# Antibody variants against an alphaproteobacterial cold-shock protein

The target was a cold-shock protein from Alphaproteobacteria, a member of a family of small nucleic-acid-binding proteins. The binder was an antibody Fv.

Target sequence: MAMGTVKWFNPTKGYGFIKPDDGGPDVFVHISAVEKAGHDNLAEGARISYEPKSGRSGKVSAEDLRIE

Starting Fv: VH: QVQLVQSGAEVKKPGASVKVSCKGSGYNFPDSHIHWVRQAPGQRLEWIGEIIPYFTYTKYNQKFKGRVTLTVDISASTAYMELSSLRSEDTAVYYCARIELRVGQDIWGQGTLVTVSS VL: DVVMTQSPLSLPVTPGEPASISCRSSQSLMYSNGKNGLNWYLQKPGQSPQLLIYGASNRASGVPDRFSGSGSGTDFTLKISRVEAEDVGVYYCMQSLHQPWTFGQGTKVEIK

Folding the sequences together gives this model.
Amino acid sequence: MAMGTVKWFNPTKGYGFIKPDDGGPDVFVHISAVEKAGHDNLAEGARISYEPKSGRSGKVSAEDLRIE
Amino acid sequence: QVQLVQSGAEVKKPGASVKVSCKGSGYNFPDSHIHWVRQAPGQRLEWIGEIIPYFTYTKYNQKFKGRVTLTVDISASTAYMELSSLRSEDTAVYYCARIELRVGQDIWGQGTLVTVSS
Amino acid sequence: DVVMTQSPLSLPVTPGEPASISCRSSQSLMYSNGKNGLNWYLQKPGQSPQLLIYGASNRASGVPDRFSGSGSGTDFTLKISRVEAEDVGVYYCMQSLHQPWTFGQGTKVEIK
């Protein structure tokens, strides 16, 4: 479980980024993870907890979101 | 205009693989979600997965676990769906689609019939 | 997976008359903000699917106003106020809140 702040999210394009609290690289977030959490958008600056997951490309994305 | 043009029909034997192409034009290909959906004869539509080319972000229907791979060639504005270990049940029309439900827009390819027979 | 159940599965209609198709989901399709991830598609004979309704009640671009959607949560309805000959085909509801996205069985609308 990691914590971060929504850097931006574009609901029309269906993705955005989270700035992690630990100072690491921005974490990609797909709208499907947002929808699974019961939302259709993420507000810039929102506090969010998430599980970082590595995909097949090695790229990390945020899953199991909880907006604080 | 926005178009998705798919590769032609394929006939395959069980155990083989098929790779269907989907060339996009008239929109910003790298940023768009490309979805793959199939329809077996007389059956309902079935979502296979999606890819966002710019991030190489993929999601798969776990029903196809390990047998489907979605890829892109950004320079060619082309998405690919590869399905391996084919079975007769995989006989279907395979569609690619740019589906943007948040604004109520979708564009579908013409479909690619894949027939799996011995 | 979310199971989508349509009724009826076959709907013969007379041109000019209304038609109604029901869709029920095995799980709620409502976001926390009250919007719904329920969509309707038409597949005309020999064609690719086309989006009619998104978000339960919004018509997609270019869709005539004789098509309307309603419902919330788990129960949804598509209505055609006056069926035209060009409306024949198979209508599918599709939920987009839960992955994998899932479709209903389809409702075949045909002229009787």

The site centred on the strand residues Y15, F28 and H30. Around them lay a loop bearing P11, T12 and K13, an acidic stretch from E35 to D40, and a strand carrying K59 and E63.

Heavy- and light-chain residues are prefixed H: and L:, while target residues have no prefix. Numbering is sequential along each chain and follows no antibody scheme. All structures and binding outcomes were computed, and none was measured. Each design was made from and compared with the baseline, the best design up to that point.

## 1. H:H33T

H:H33, in CDR-H1, hydrogen-bonded to H30 and the K13 backbone and lay against G14 and H30. Grafting H:H33T onto the starting Fv greatly improved its predicted grip, and this became the baseline.

Threonine only grazed K13, but H:S32 gained a hydrogen bond to that lysine and H:E100 replaced H:D31 as its salt-bridge partner. The smaller side chain may have let the surrounding loops settle more favorably.

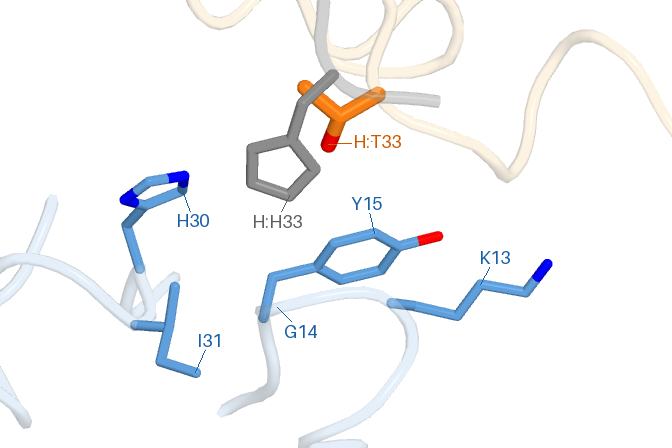
H:H33T near K13, G14 and H30, with the old side chain gray, the new one orange and target residues blue. In every panel, a dashed line is a polar contact in that particular model; the description keeps to bonds found in a majority of the models.

## 2. L:Y31H

L:Y31, in CDR-L1, hydrogen-bonded to E35 and rested against E35, H39 and D40. In terms of predicted binding, histidine here was a step backward.

It touched only E35, without the hydrogen bond, and neighboring L:S32 lost its backbone-to-backbone bond with G38. The shorter ring probably could not span this patch.

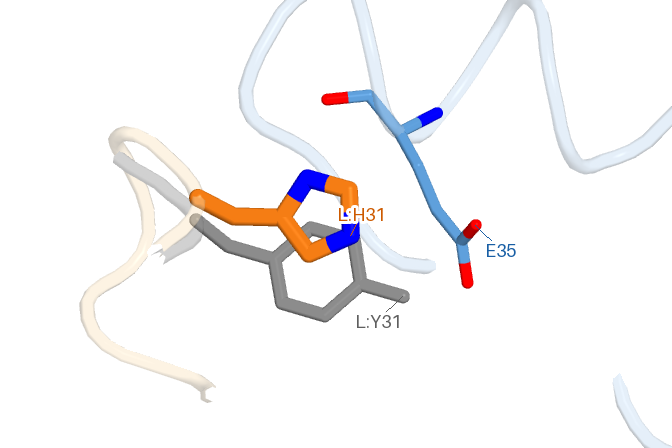
L:Y31H beside E35, with the old binder laid onto the new pose.

## 3. H:D31G/H:Y57N

The backbone of H:D31, in CDR-H1, hydrogen-bonded to Y15, while H:Y57, in CDR-H2, lay against F28 and H30. Summed up briefly, the prediction for glycine and asparagine at these positions was far worse.

The complex could not be modelled reliably. Lost aromatic packing or a floppier CDR-H1 could have been responsible, but the design did not separate them.

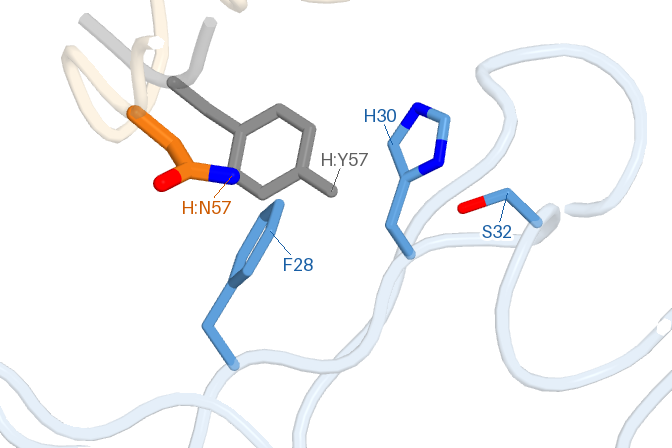
H:Y57N with the target's F28, H30 and S32.

## 4. H:F55G

Consider H:F55G, which removed a CDR-H2 ring that sat against Y15, F17 and F28. It hurt predicted binding severely.

No dependable binding geometry emerged. Glycine presumably left the aromatic patch uncovered and may also have loosened the loop.

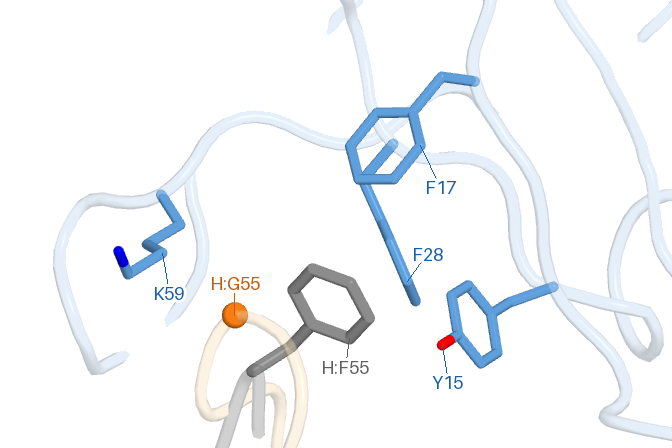
H:F55G with Y15, F17, F28 and K59.

## 5. L:Y31A

This substitution put alanine in place of the tyrosine spanning E35, H39 and D40. Grafting it onto the baseline sharply loosened the predicted grip.

The binder's placement became uncertain. A methyl group offers neither a broad surface nor a hydrogen bond, which may explain a larger loss than with histidine.

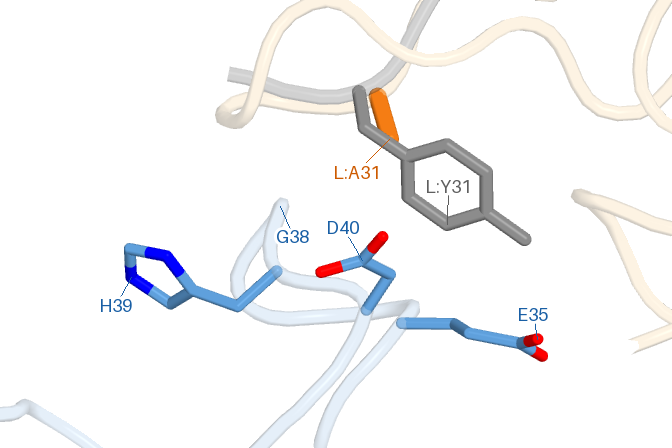
L:Y31A near E35, G38, H39 and D40, with the variant laid onto the earlier design's pose.

## 6. H:F55S

Serine replaced the phenylalanine that contacted Y15, F17 and F28. For modelled binding, this was a step back from the baseline.

Only the F28 contact survived, suggesting that a small polar side chain covered too little of this hydrophobic surface.

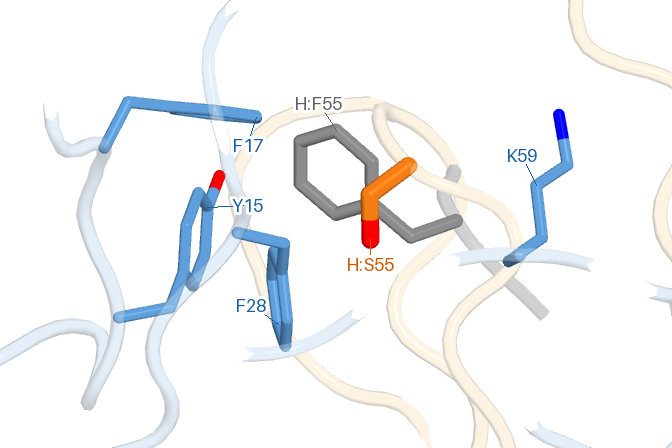
H:F55S with Y15, F17, F28 and K59.

## 7. H:S32Q/L:Y31R

H:S32, in CDR-H1, hydrogen-bonded to K13, and L:Y31 covered E35, H39 and D40. In short, the glutamine and arginine pair was predicted to be much worse.

Glutamine scarcely reached K13, and the H:E100 salt bridge to it disappeared. Arginine formed a salt bridge with E35 but gave up tyrosine's packing. Charge pairing apparently did not make up for these losses, although neither substitution could be blamed alone.

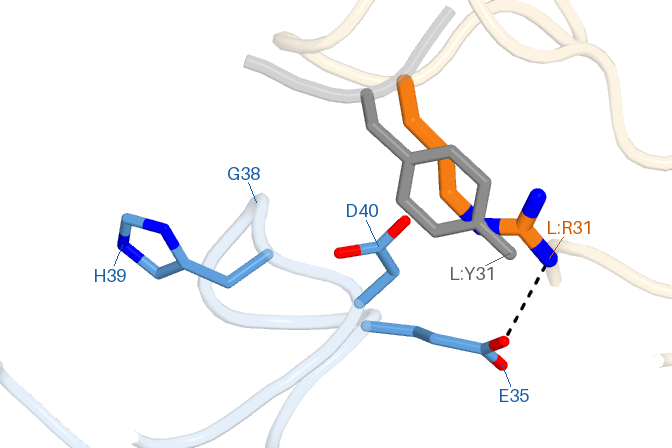
L:Y31R with E35, G38, H39 and D40.

## 8. H:I52W

Take H:I52W, which put tryptophan where a CDR-H2 isoleucine touched Y15. It badly hurt predicted binding.

There was no trustworthy model of the new contacts. The double ring may have been too bulky for the space.

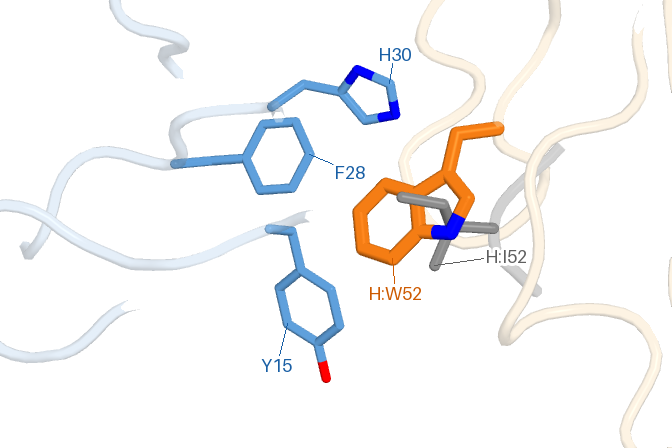
H:I52W with Y15, F28 and H30.

## 9. H:D31E

H:D31 bonded to Y15 through its backbone. Grafting glutamate into this position left the predicted grip about the same, and the baseline was kept.

Glutamate preserved that bond and added a salt bridge to K13, while H:S32 and H:E100 lost their bonds to the same lysine. K13 seemed simply to have traded partners.

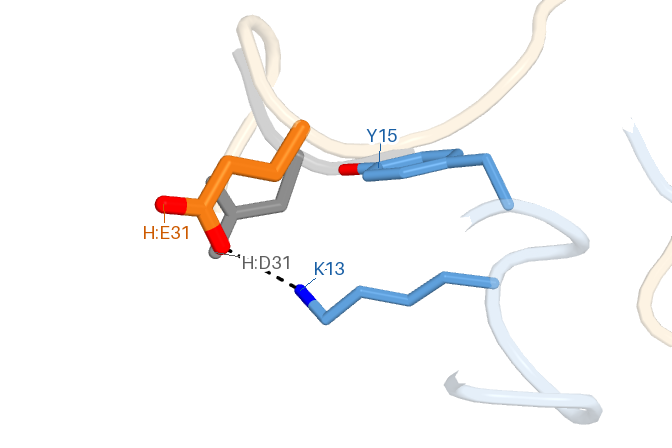
H:D31E with K13 and Y15.

## 10. H:F55W/H:Y57F

H:F55 lay against Y15, F17 and F28, and H:Y57 against F28 and H30. In terms of predicted binding, exchanging them for tryptophan and phenylalanine was neither a clear gain nor a loss, and the pair was not carried forward.

Both new rings kept the same packing partners. This suggested that position H:55 had room to spare and that the H:Y57 hydroxyl was dispensable here.

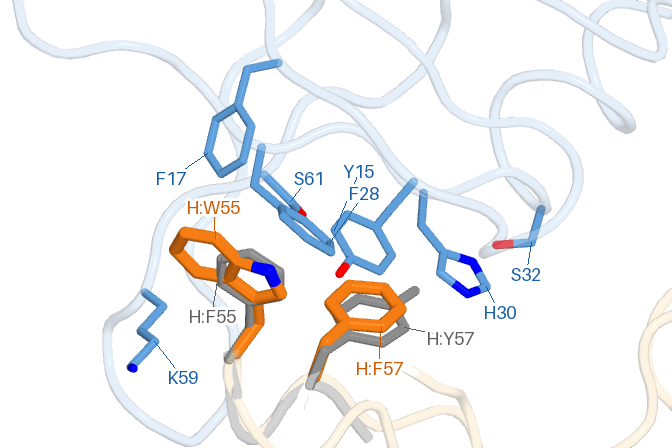
H:F55W/H:Y57F with Y15, F17, F28 and H30.

## 11. H:F55M/H:V103S

H:F55 covered the aromatic patch, while H:V103, in CDR-H3, touched T12. In a word, the prediction for methionine and serine here was worse.

Methionine contacted F17, F28 and K59 but not Y15, and serine only brushed T12. Either loss of packing could have contributed.

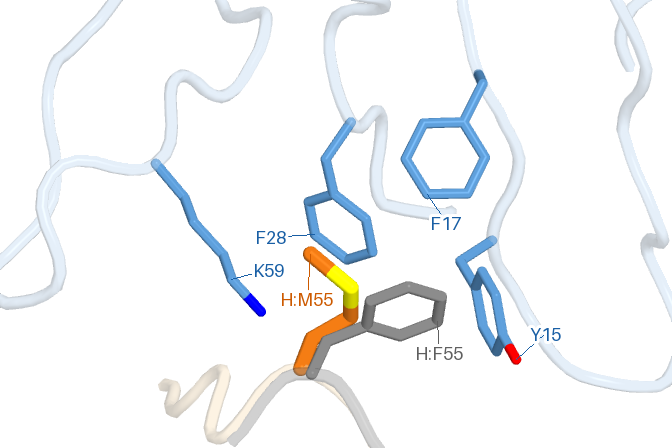
H:F55M with Y15, F17, F28 and K59.

## 12. H:Y57Q

H:Y57Q exchanged the ring lying against F28 and H30 for a flexible amide. It hurt computed binding greatly.

The Fv could not be placed with confidence. As a lone substitution, this was the clearest sign that position H:57 probably needed a ring against these target rings.

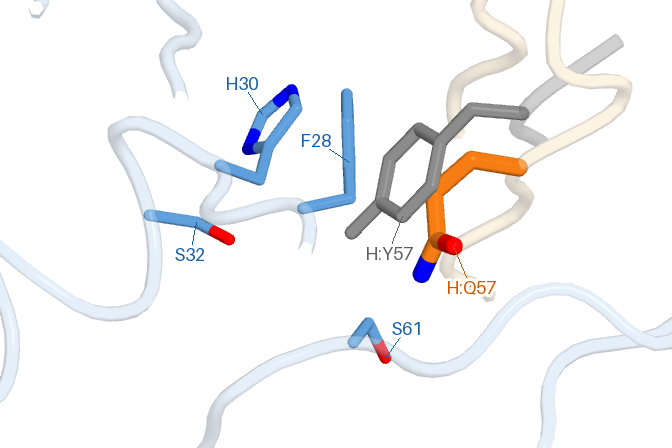
H:Y57Q with the target's F28, H30, S32 and S61.

## 13. H:Y57S/L:L97D

H:Y57 contacted F28 and H30, and L:L97, in CDR-L3, leaned on E35. Grafting serine and aspartate into their places greatly weakened the predicted grip.

No reliable arrangement was found. Removing the ring was a likely cost, and aspartate may have repelled E35, but their shares could not be separated.

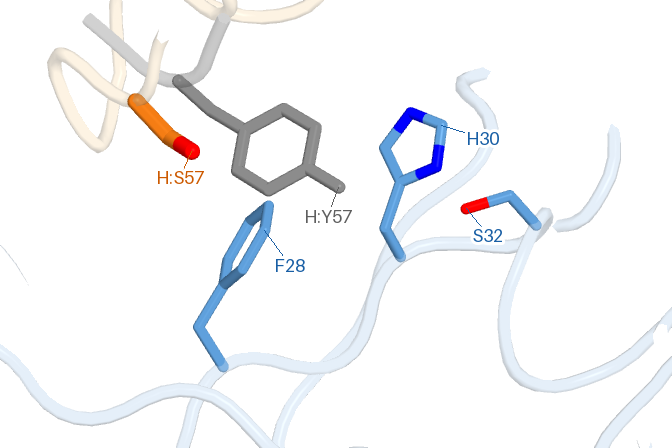
H:Y57S with the target's F28, H30 and S32.

## 14. H:R102Y

H:R102, in CDR-H3, lay along P11, T12 and D40, forming a salt bridge with D40 and a hydrogen bond to its backbone. For predicted binding, tyrosine was a large step backward.

The modelled complex was too uncertain to read. Tyrosine lacks arginine's charge and flexibility, both of which plausibly suited this acidic edge.

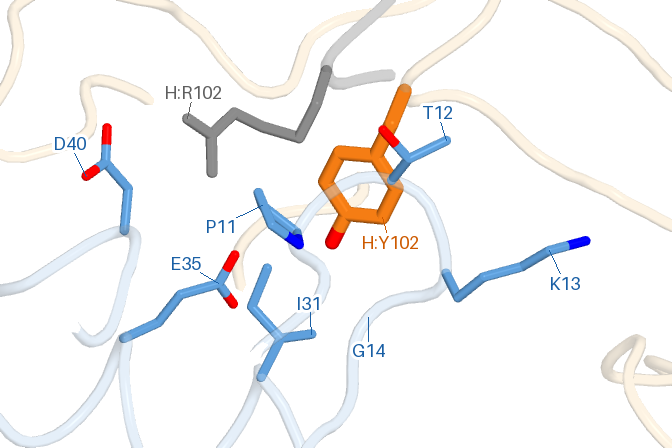
H:R102Y with P11, T12, E35 and D40.

## 15. H:F55R

Arginine replaced the ring that met Y15, F17 and F28. The one-word verdict on predicted binding was worse.

It contacted F28 and K59, abandoning Y15 and F17 and bringing its positive charge close to the lysine's. Reduced aromatic contact and repulsion probably both mattered.

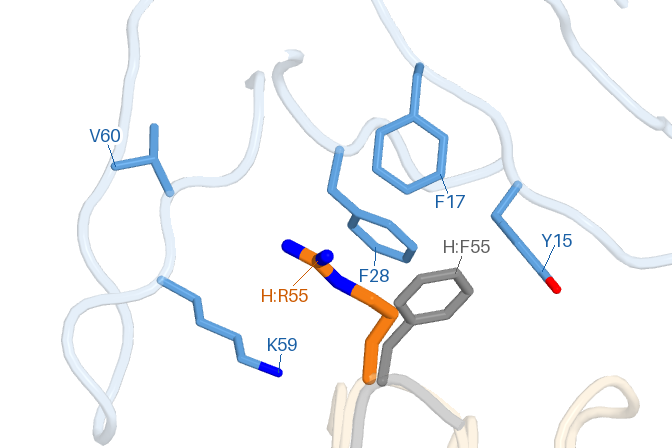
H:F55R with Y15, F17, F28 and K59.

## 16. H:I52F

Consider H:I52F, at the isoleucine whose packing partner was Y15. It helped predicted binding greatly and joined H:H33T in the baseline.

Phenylalanine reached Y15, F28 and H30 together. H:D31 regained its K13 salt bridge and settled against K13 and Y15, while H:F55 lost contact with Y15. A single ring seemed to fill a space that isoleucine underfilled and tryptophan could not fit.

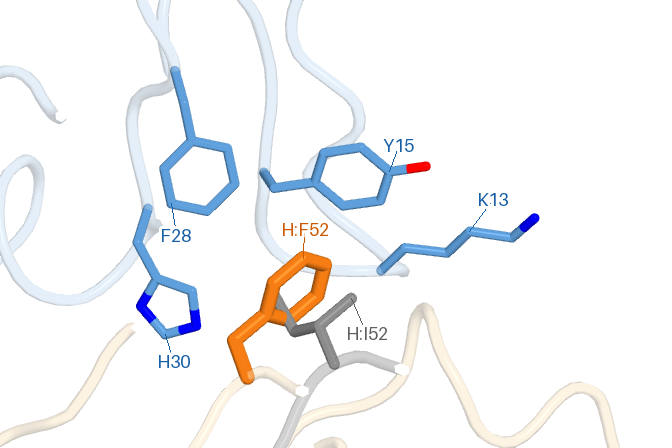
H:I52F with K13, Y15, F28 and H30.

## 17. H:E100D/H:R102G

In this baseline's CDR-H3, H:E100 only skimmed T12, while H:R102 touched P11 and I31 and formed a salt bridge with E35. Grafting in aspartate and glycine loosened the predicted grip by a wide margin.

Aspartate remained marginal at T12, glycine made no stable contact, and H:V103 lost its packing against T12. Removing arginine was the likelier cause, given design 14, but it was not isolated here.

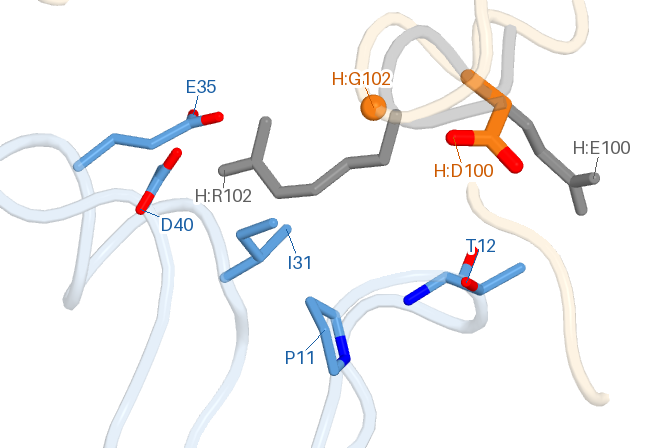
H:E100D/H:R102G with P11, T12, I31, E35 and D40.

## 18. H:Y54L/H:F55M

In CDR-H2, H:Y54 hardly met K59, and H:F55 now rested against F17, F28 and K59. In terms of predicted binding, leucine and methionine together were an improvement, and both were kept.

The H:L54 backbone hydrogen-bonded to K59, methionine contacted F28 and K59, and H:R102 switched its salt bridge from E35 to D40. With H:F52 covering Y15, a ring at H:55 may have mattered less than in design 11. The accompanying substitution also differed, however, and neither change could be credited alone.

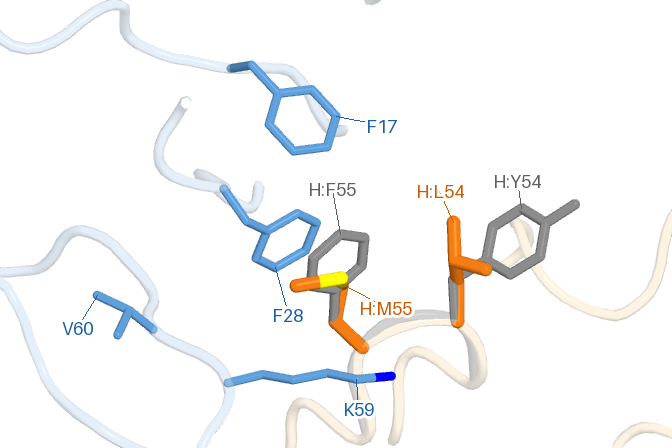
H:Y54L/H:F55M with F17, F28, K59 and V60.

## The best design and what the predictions favored

Design 18, carrying H:H33T/H:I52F/H:Y54L/H:F55M, ranked highest. It was predicted to bind far better than the start, with a confidently modelled interface.

Its sequence: VH: QVQLVQSGAEVKKPGASVKVSCKGSGYNFPDSTIHWVRQAPGQRLEWIGEIFPLMTYTKYNQKFKGRVTLTVDISASTAYMELSSLRSEDTAVYYCARIELRVGQDIWGQGTLVTVSS VL: DVVMTQSPLSLPVTPGEPASISCRSSQSLMYSNGKNGLNWYLQKPGQSPQLLIYGASNRASGVPDRFSGSGSGTDFTLKISRVEAEDVGVYYCMQSLHQPWTFGQGTKVEIK

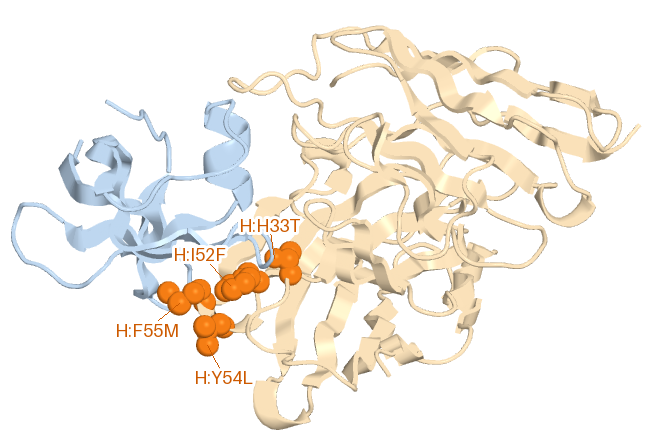
The whole final complex, with the target pale blue, the binder pale orange and side chains that differ from the start as orange spheres.

The predictions favored aromatic cover over Y15, F28 and H30, supplied by phenylalanine at H:52 and a ring at H:57, with threonine preferred to histidine nearby at H:33. Position H:55 suited a sizeable hydrophobic side chain, although methionine was part of a gain only alongside H:F52 and H:L54.

Around that core, they favored tyrosine at L:31 across E35, H39 and D40, and arginine at H:102 within reach of E35 or D40. Either acidic residue served at H:31, near K13. The best model also paired L:K35 with D40 and H:K59 with E63, though neither position was varied.

The predictions argued against tryptophan at H:52, small or positively charged residues at H:55, non-aromatic polar residues at H:57, and every tested replacement of L:Y31 or H:R102.